Interviewer: The target is a DUF4406 domain-containing protein from Flavobacterium: MNKTIYIAGKVTGLPAEPTALKFKEAQDELEAKGFDVINPIELINNPKEDWDVAMNKCLEALEYCDAIFMLPCYTDSKGAMIEHRTATKLGIQIYYELETII

The starting nanobody, numbered sequentially along its chain, is: EVQLVESGGGLVQAGGSLRLFCAASGFTFSKSAMAWLRQAPGKRREWVAYILPGGFTNYADSVRDRFTISRDNAKNTVSLQMNSLKPEDTAIYFCAAKDGDSGDRRLGGSELDHWGQGTQVTVSS

Designer: Every structure and binding outcome here is computed rather than measured.

Interviewer: Does F56Y, in the binder's CDR2, do anything to binding at all?

Designer: Not really, it's predicted to be neutral. Either ring rests against the target's Ile38 and Leu43, and the added hydroxyl finds no partner. The starting design remains the parent sequence.

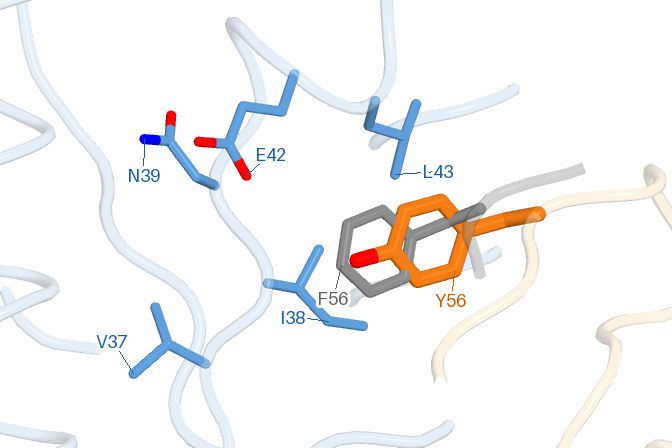
F56Y beside target Ile38 and Leu43, with the old side chain gray, the new one orange and target residues blue. Throughout, dashed lines are the polar contacts of just the one model drawn; the description keeps to bonds found in a majority of the models.

Interviewer: Would G109E, in CDR3, hurt how this binder sticks to the target?

Designer: No, it's predicted to help, actually. The glycine's backbone hydrogen bond to target Asp66 goes, and the glutamate makes no lasting contact. The binder shifts, bringing its Phe56 against target Ala61 while giving up a hydrogen bond to target Tyr64 and some contact with target Met1. These changes don't clearly explain the gain, but G109E joins the parent sequence.

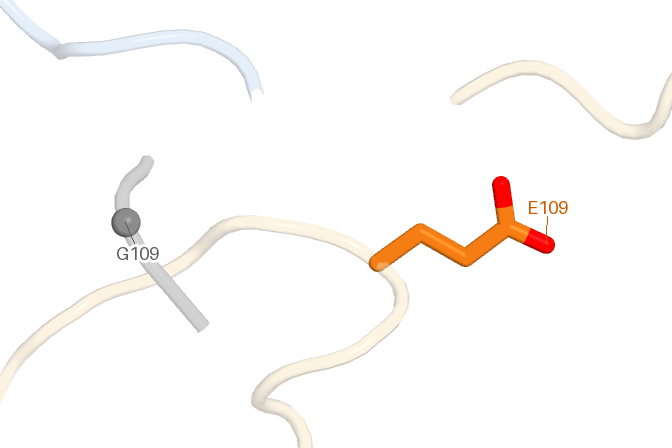
G109E, with the old binder laid onto the new pose.

Interviewer: Would the R105K variant be preferred over the parent sequence?

Designer: No, the parent sequence is expected to bind better. At this CDR3 position, both side chains touch target Glu63 and Tyr64 and form a salt bridge with that glutamate. The pose shifts, though, so arginine's length or flat guanidinium group may matter beyond its charge.

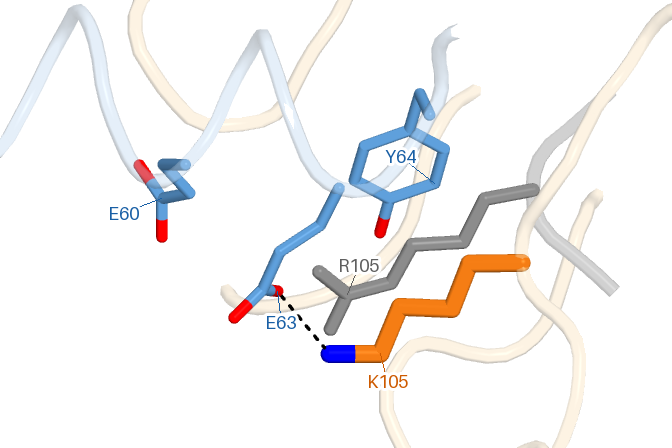
R105K with target Glu60, Glu63 and Tyr64.

Interviewer: Is binding preserved with R106T, next along the loop?

Designer: No, predicted binding is greatly reduced. The arginine only grazes target Asp66, yet the threonine variant has no reliable placement on the target. So slight a contact doesn't explain so large a loss.

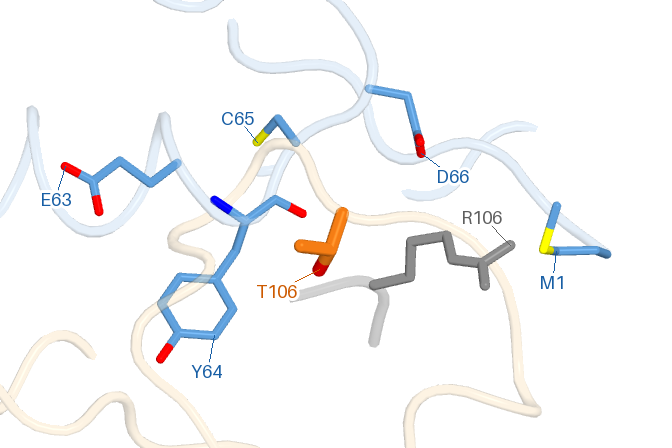
R106T laid onto the earlier pose, near target Tyr64, Cys65 and Asp66.

Interviewer: Does F56V do anything to binding?

Designer: Yes, it weakens predicted binding. Phenylalanine reaches the target's Ile38, Leu43 and Ala61, whereas valine touches its Leu43 and Lys57. The smaller side chain probably covers this hydrophobic patch less well, and renewed contacts with target Met1 elsewhere don't make up the difference.

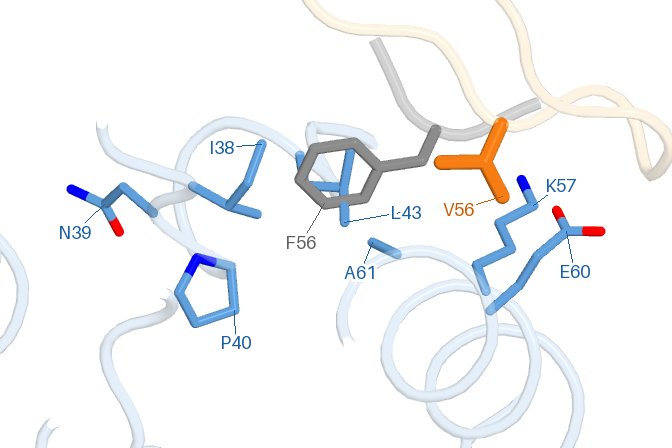
F56V among target Ile38, Leu43, Lys57 and Ala61.

Interviewer: Would F56T hurt the binder's hold?

Designer: No, it's expected to help. Like valine, threonine sits against target Leu43 and Lys57, but it also hydrogen-bonds to target Glu60 through both backbone and side chain. The two residues are nearly the same shape, which points to the hydroxyl as the useful difference.

Elsewhere, binder Asn58 meets target Leu43, and binder Asp65 hydrogen-bonds to target Asn45. The gain comes despite binder Pro53 leaving target Glu60 and binder Asp61 approaching the like charge of target Glu42. F56T is carried forward.

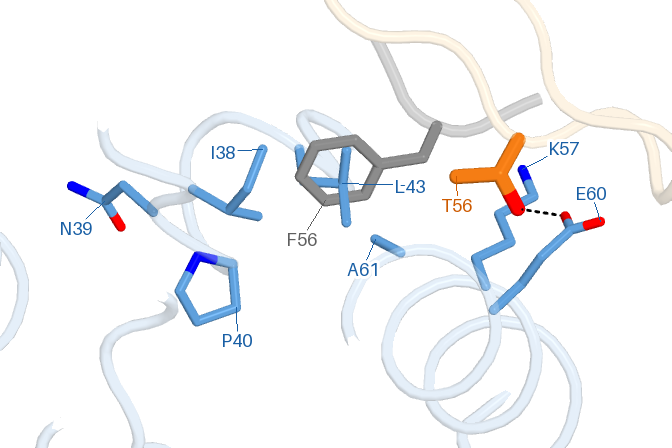
F56T among target Leu43, Lys57 and Glu60.

Interviewer: Would L52K/P53I, in CDR2, be preferred for engaging the target?

Designer: No, the parent sequence is predicted to bind far better. Its Leu52 lies against target Glu60, Ala61 and Tyr64, and its Pro53 against the same tyrosine. The variant has no convincing pose. Either a charge in that snug site or the loss of proline's rigidity could be responsible.

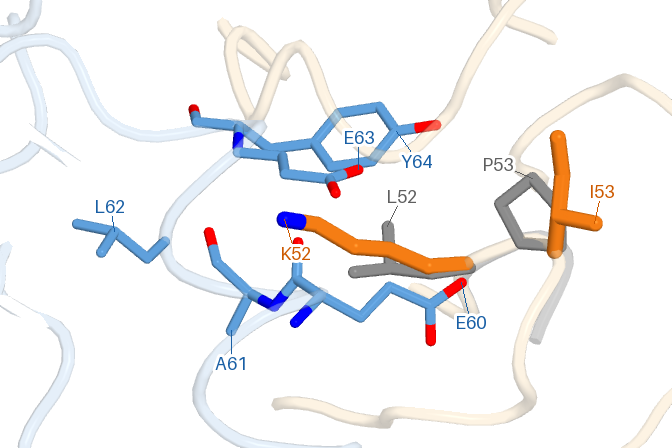
L52K/P53I laid onto the earlier pose, near target Glu60, Ala61 and Tyr64.

Interviewer: Is binding preserved in the T56N variant?

Designer: No, it's predicted to fall sharply, with no dependable pose. Asparagine can form hydrogen bonds too, so polarity alone seems insufficient. Threonine's geometry may be what lets it bond to target Glu60 while fitting against target Leu43 and Lys57.

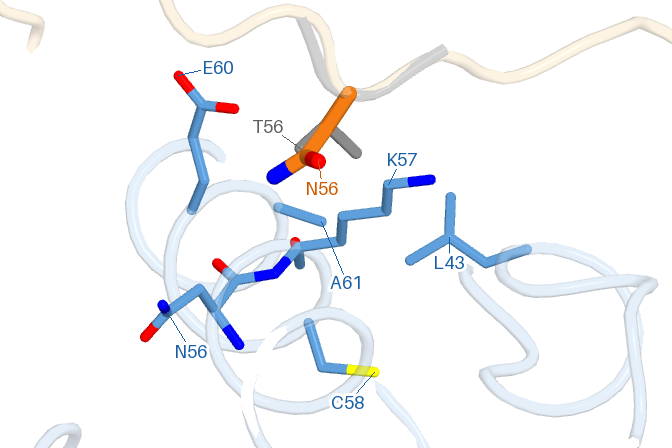
T56N laid onto the earlier pose, near target Leu43, Lys57 and Glu60.

Interviewer: Does G54N/R105K affect binding at all?

Designer: Yes, it greatly weakens modelled binding and leaves the pose uncertain. In the parent sequence, the backbone of Gly54 hydrogen-bonds to target Glu60, and Arg105 pairs with target Glu63. R105K is unfavorable alone in an earlier background, and asparagine may also crowd CDR2, but its share isn't isolated.

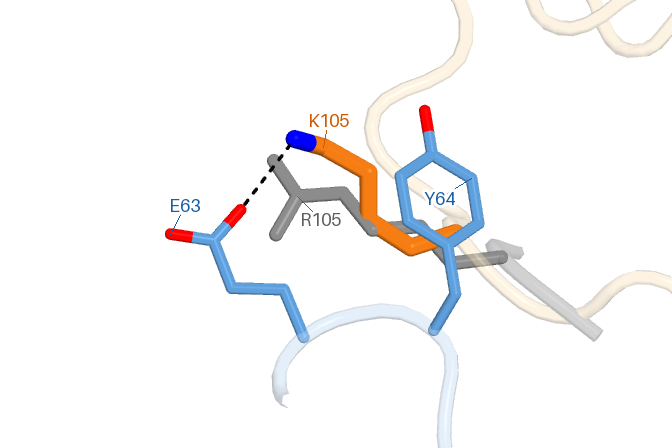
R105K with target Glu63 and Tyr64.

Interviewer: Would T57I, in CDR2, hurt how the binder sticks?

Designer: Yes, it's predicted to hurt badly. The threonine only brushes target Leu43, and the isoleucine variant can't be placed with confidence. Direct contacts don't account for this.

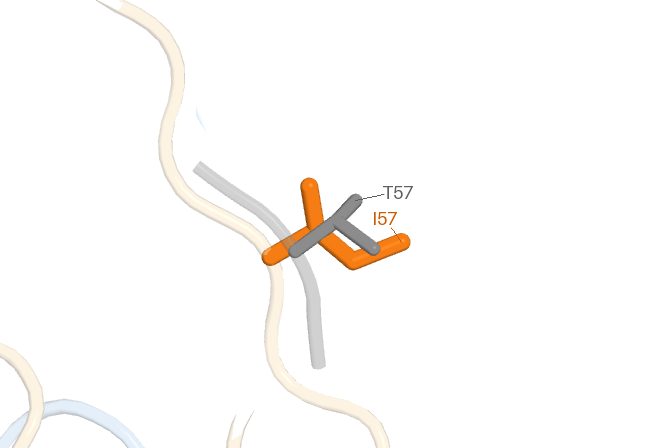
T57I laid onto the earlier pose.

Interviewer: Would G108N, in CDR3, be preferred over the parent sequence?

Designer: No, computed binding is far better for the parent sequence. The glycine has only marginal contact with target Met1, and the variant lacks a clear pose. Perhaps the loop needs glycine's small size or backbone freedom here.

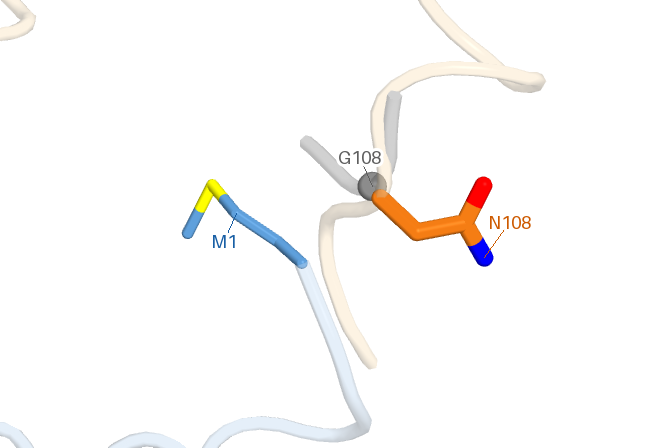
G108N laid onto the earlier pose, near target Met1.

Interviewer: Is binding preserved with L52K alone?

Designer: No, it's expected to drop steeply, and no trustworthy pose emerges even with binder Pro53 intact. Target Glu60 might look like a partner for lysine, but leucine's nonpolar fit against target Ala61 and Tyr64 appears to matter more.

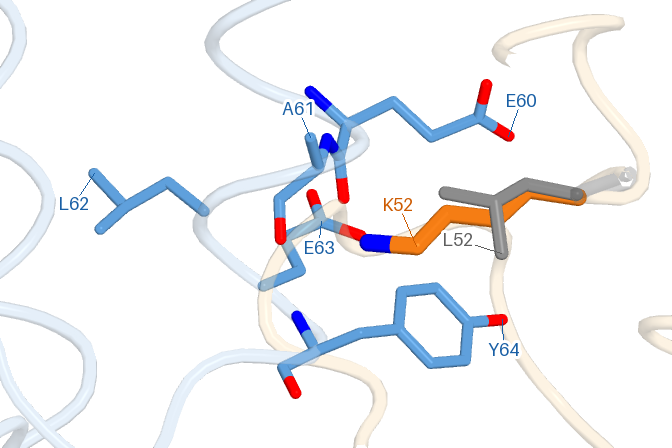
L52K laid onto the earlier pose, near target Glu60, Ala61 and Tyr64.

Interviewer: Does N58F/E111S do anything to binding?

Designer: Yes, it strengthens predicted binding. In CDR2, Asn58 touches only target Leu43, while Phe58 also reaches target Ile38, returning a ring to the hydrophobic patch that binder Phe56 covers in the starting design. In CDR3, neither Glu111 nor Ser111 keeps a steady contact with the target. The ring is the more obvious explanation, but neither substitution appears alone, so the credit stays with the pair. Both enter the parent sequence.

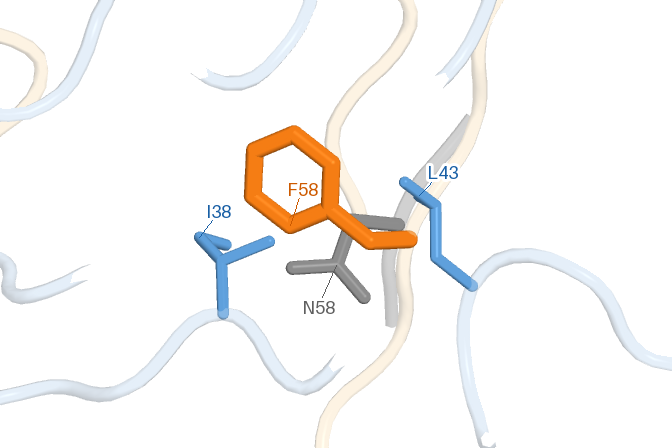
N58F with target Ile38 and Leu43.

Interviewer: Would L107P, in CDR3, hurt binding?

Designer: Yes, it's predicted to hurt a great deal. The leucine leans on target Tyr64, while the proline variant has no well-defined pose. Proline has less reach, restricts the backbone and lacks an amide hydrogen, any of which could unsettle the loop.

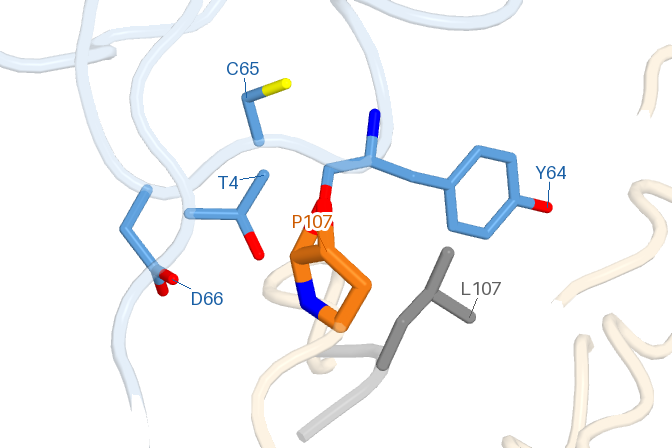
L107P with target Tyr64, Cys65 and Asp66.

Interviewer: Would the R105S variant be preferred for engaging the target?

Designer: No, the parent sequence is expected to bind far better. Its Arg105 still lies along target Glu63 and Tyr64, though now without the salt bridge. The variant can't be placed reliably, and serine is probably too short to span that surface. Together with R105K, this suggests that arginine's shape counts.

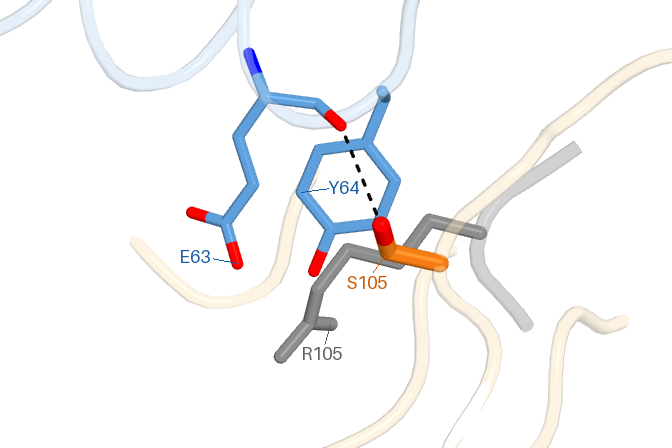
R105S with target Glu63 and Tyr64.

Interviewer: Is binding preserved in the R106N variant?

Designer: No, it's reduced in the prediction. Arginine's faint contact with target Asp66 goes, and asparagine makes no steady replacement. Since threonine also fares poorly here, the arginine may support the loop or offer longer-range attraction to that aspartate.

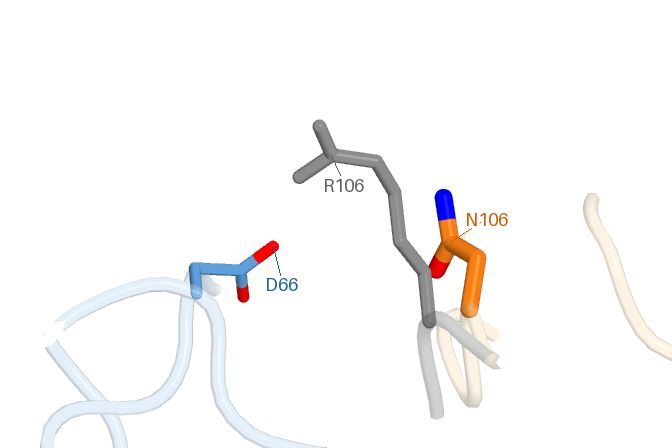
R106N with target Asp66.

Interviewer: Which design ranks highest overall?

Designer: The one carrying F56T/N58F/G109E/E111S. It is predicted to bind far better than the start, with a confidently modelled interface. Its sequence is: EVQLVESGGGLVQAGGSLRLFCAASGFTFSKSAMAWLRQAPGKRREWVAYILPGGTTFYADSVRDRFTISRDNAKNTVSLQMNSLKPEDTAIYFCAAKDGDSGDRRLGESSLDHWGQGTQVTVSS

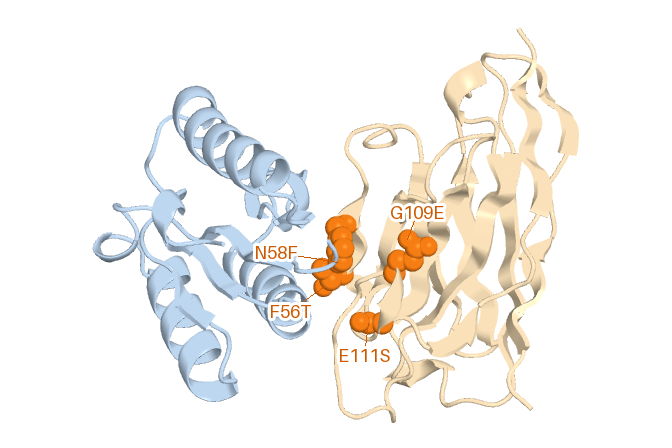
The final complex, with the target pale blue, the binder pale orange and side chains that differ from the start as orange spheres.

Interviewer: What does this target want from a binder?

Designer: The predictions favor surrounding target Tyr64 with the binder's nonpolar Ala33, Leu52, Pro53 and Leu107, plus the long side chain of Arg105. They favor hydrogen bonds to target Glu60 from the binder's Gly54 backbone and Thr56. An aromatic ring at binder position 58 appears to suit target Ile38 and Leu43, though that evidence comes paired with E111S.

The framework also takes part in the final model. Its Asp61 and Arg64 form salt bridges with target Lys24 and Glu42 respectively, and its Asp65 hydrogen-bonds to target Asn45, although that same Asp61 lies close to the negative charges of target Glu31 and Glu42.

On the binder, the predictions argue against lysine at 52, valine or asparagine at 56, proline at 107 and shorter side chains at 105. They also favor Glu109 and keeping Thr57, Arg106 and Gly108, so a residue with little target contact is not necessarily free to change.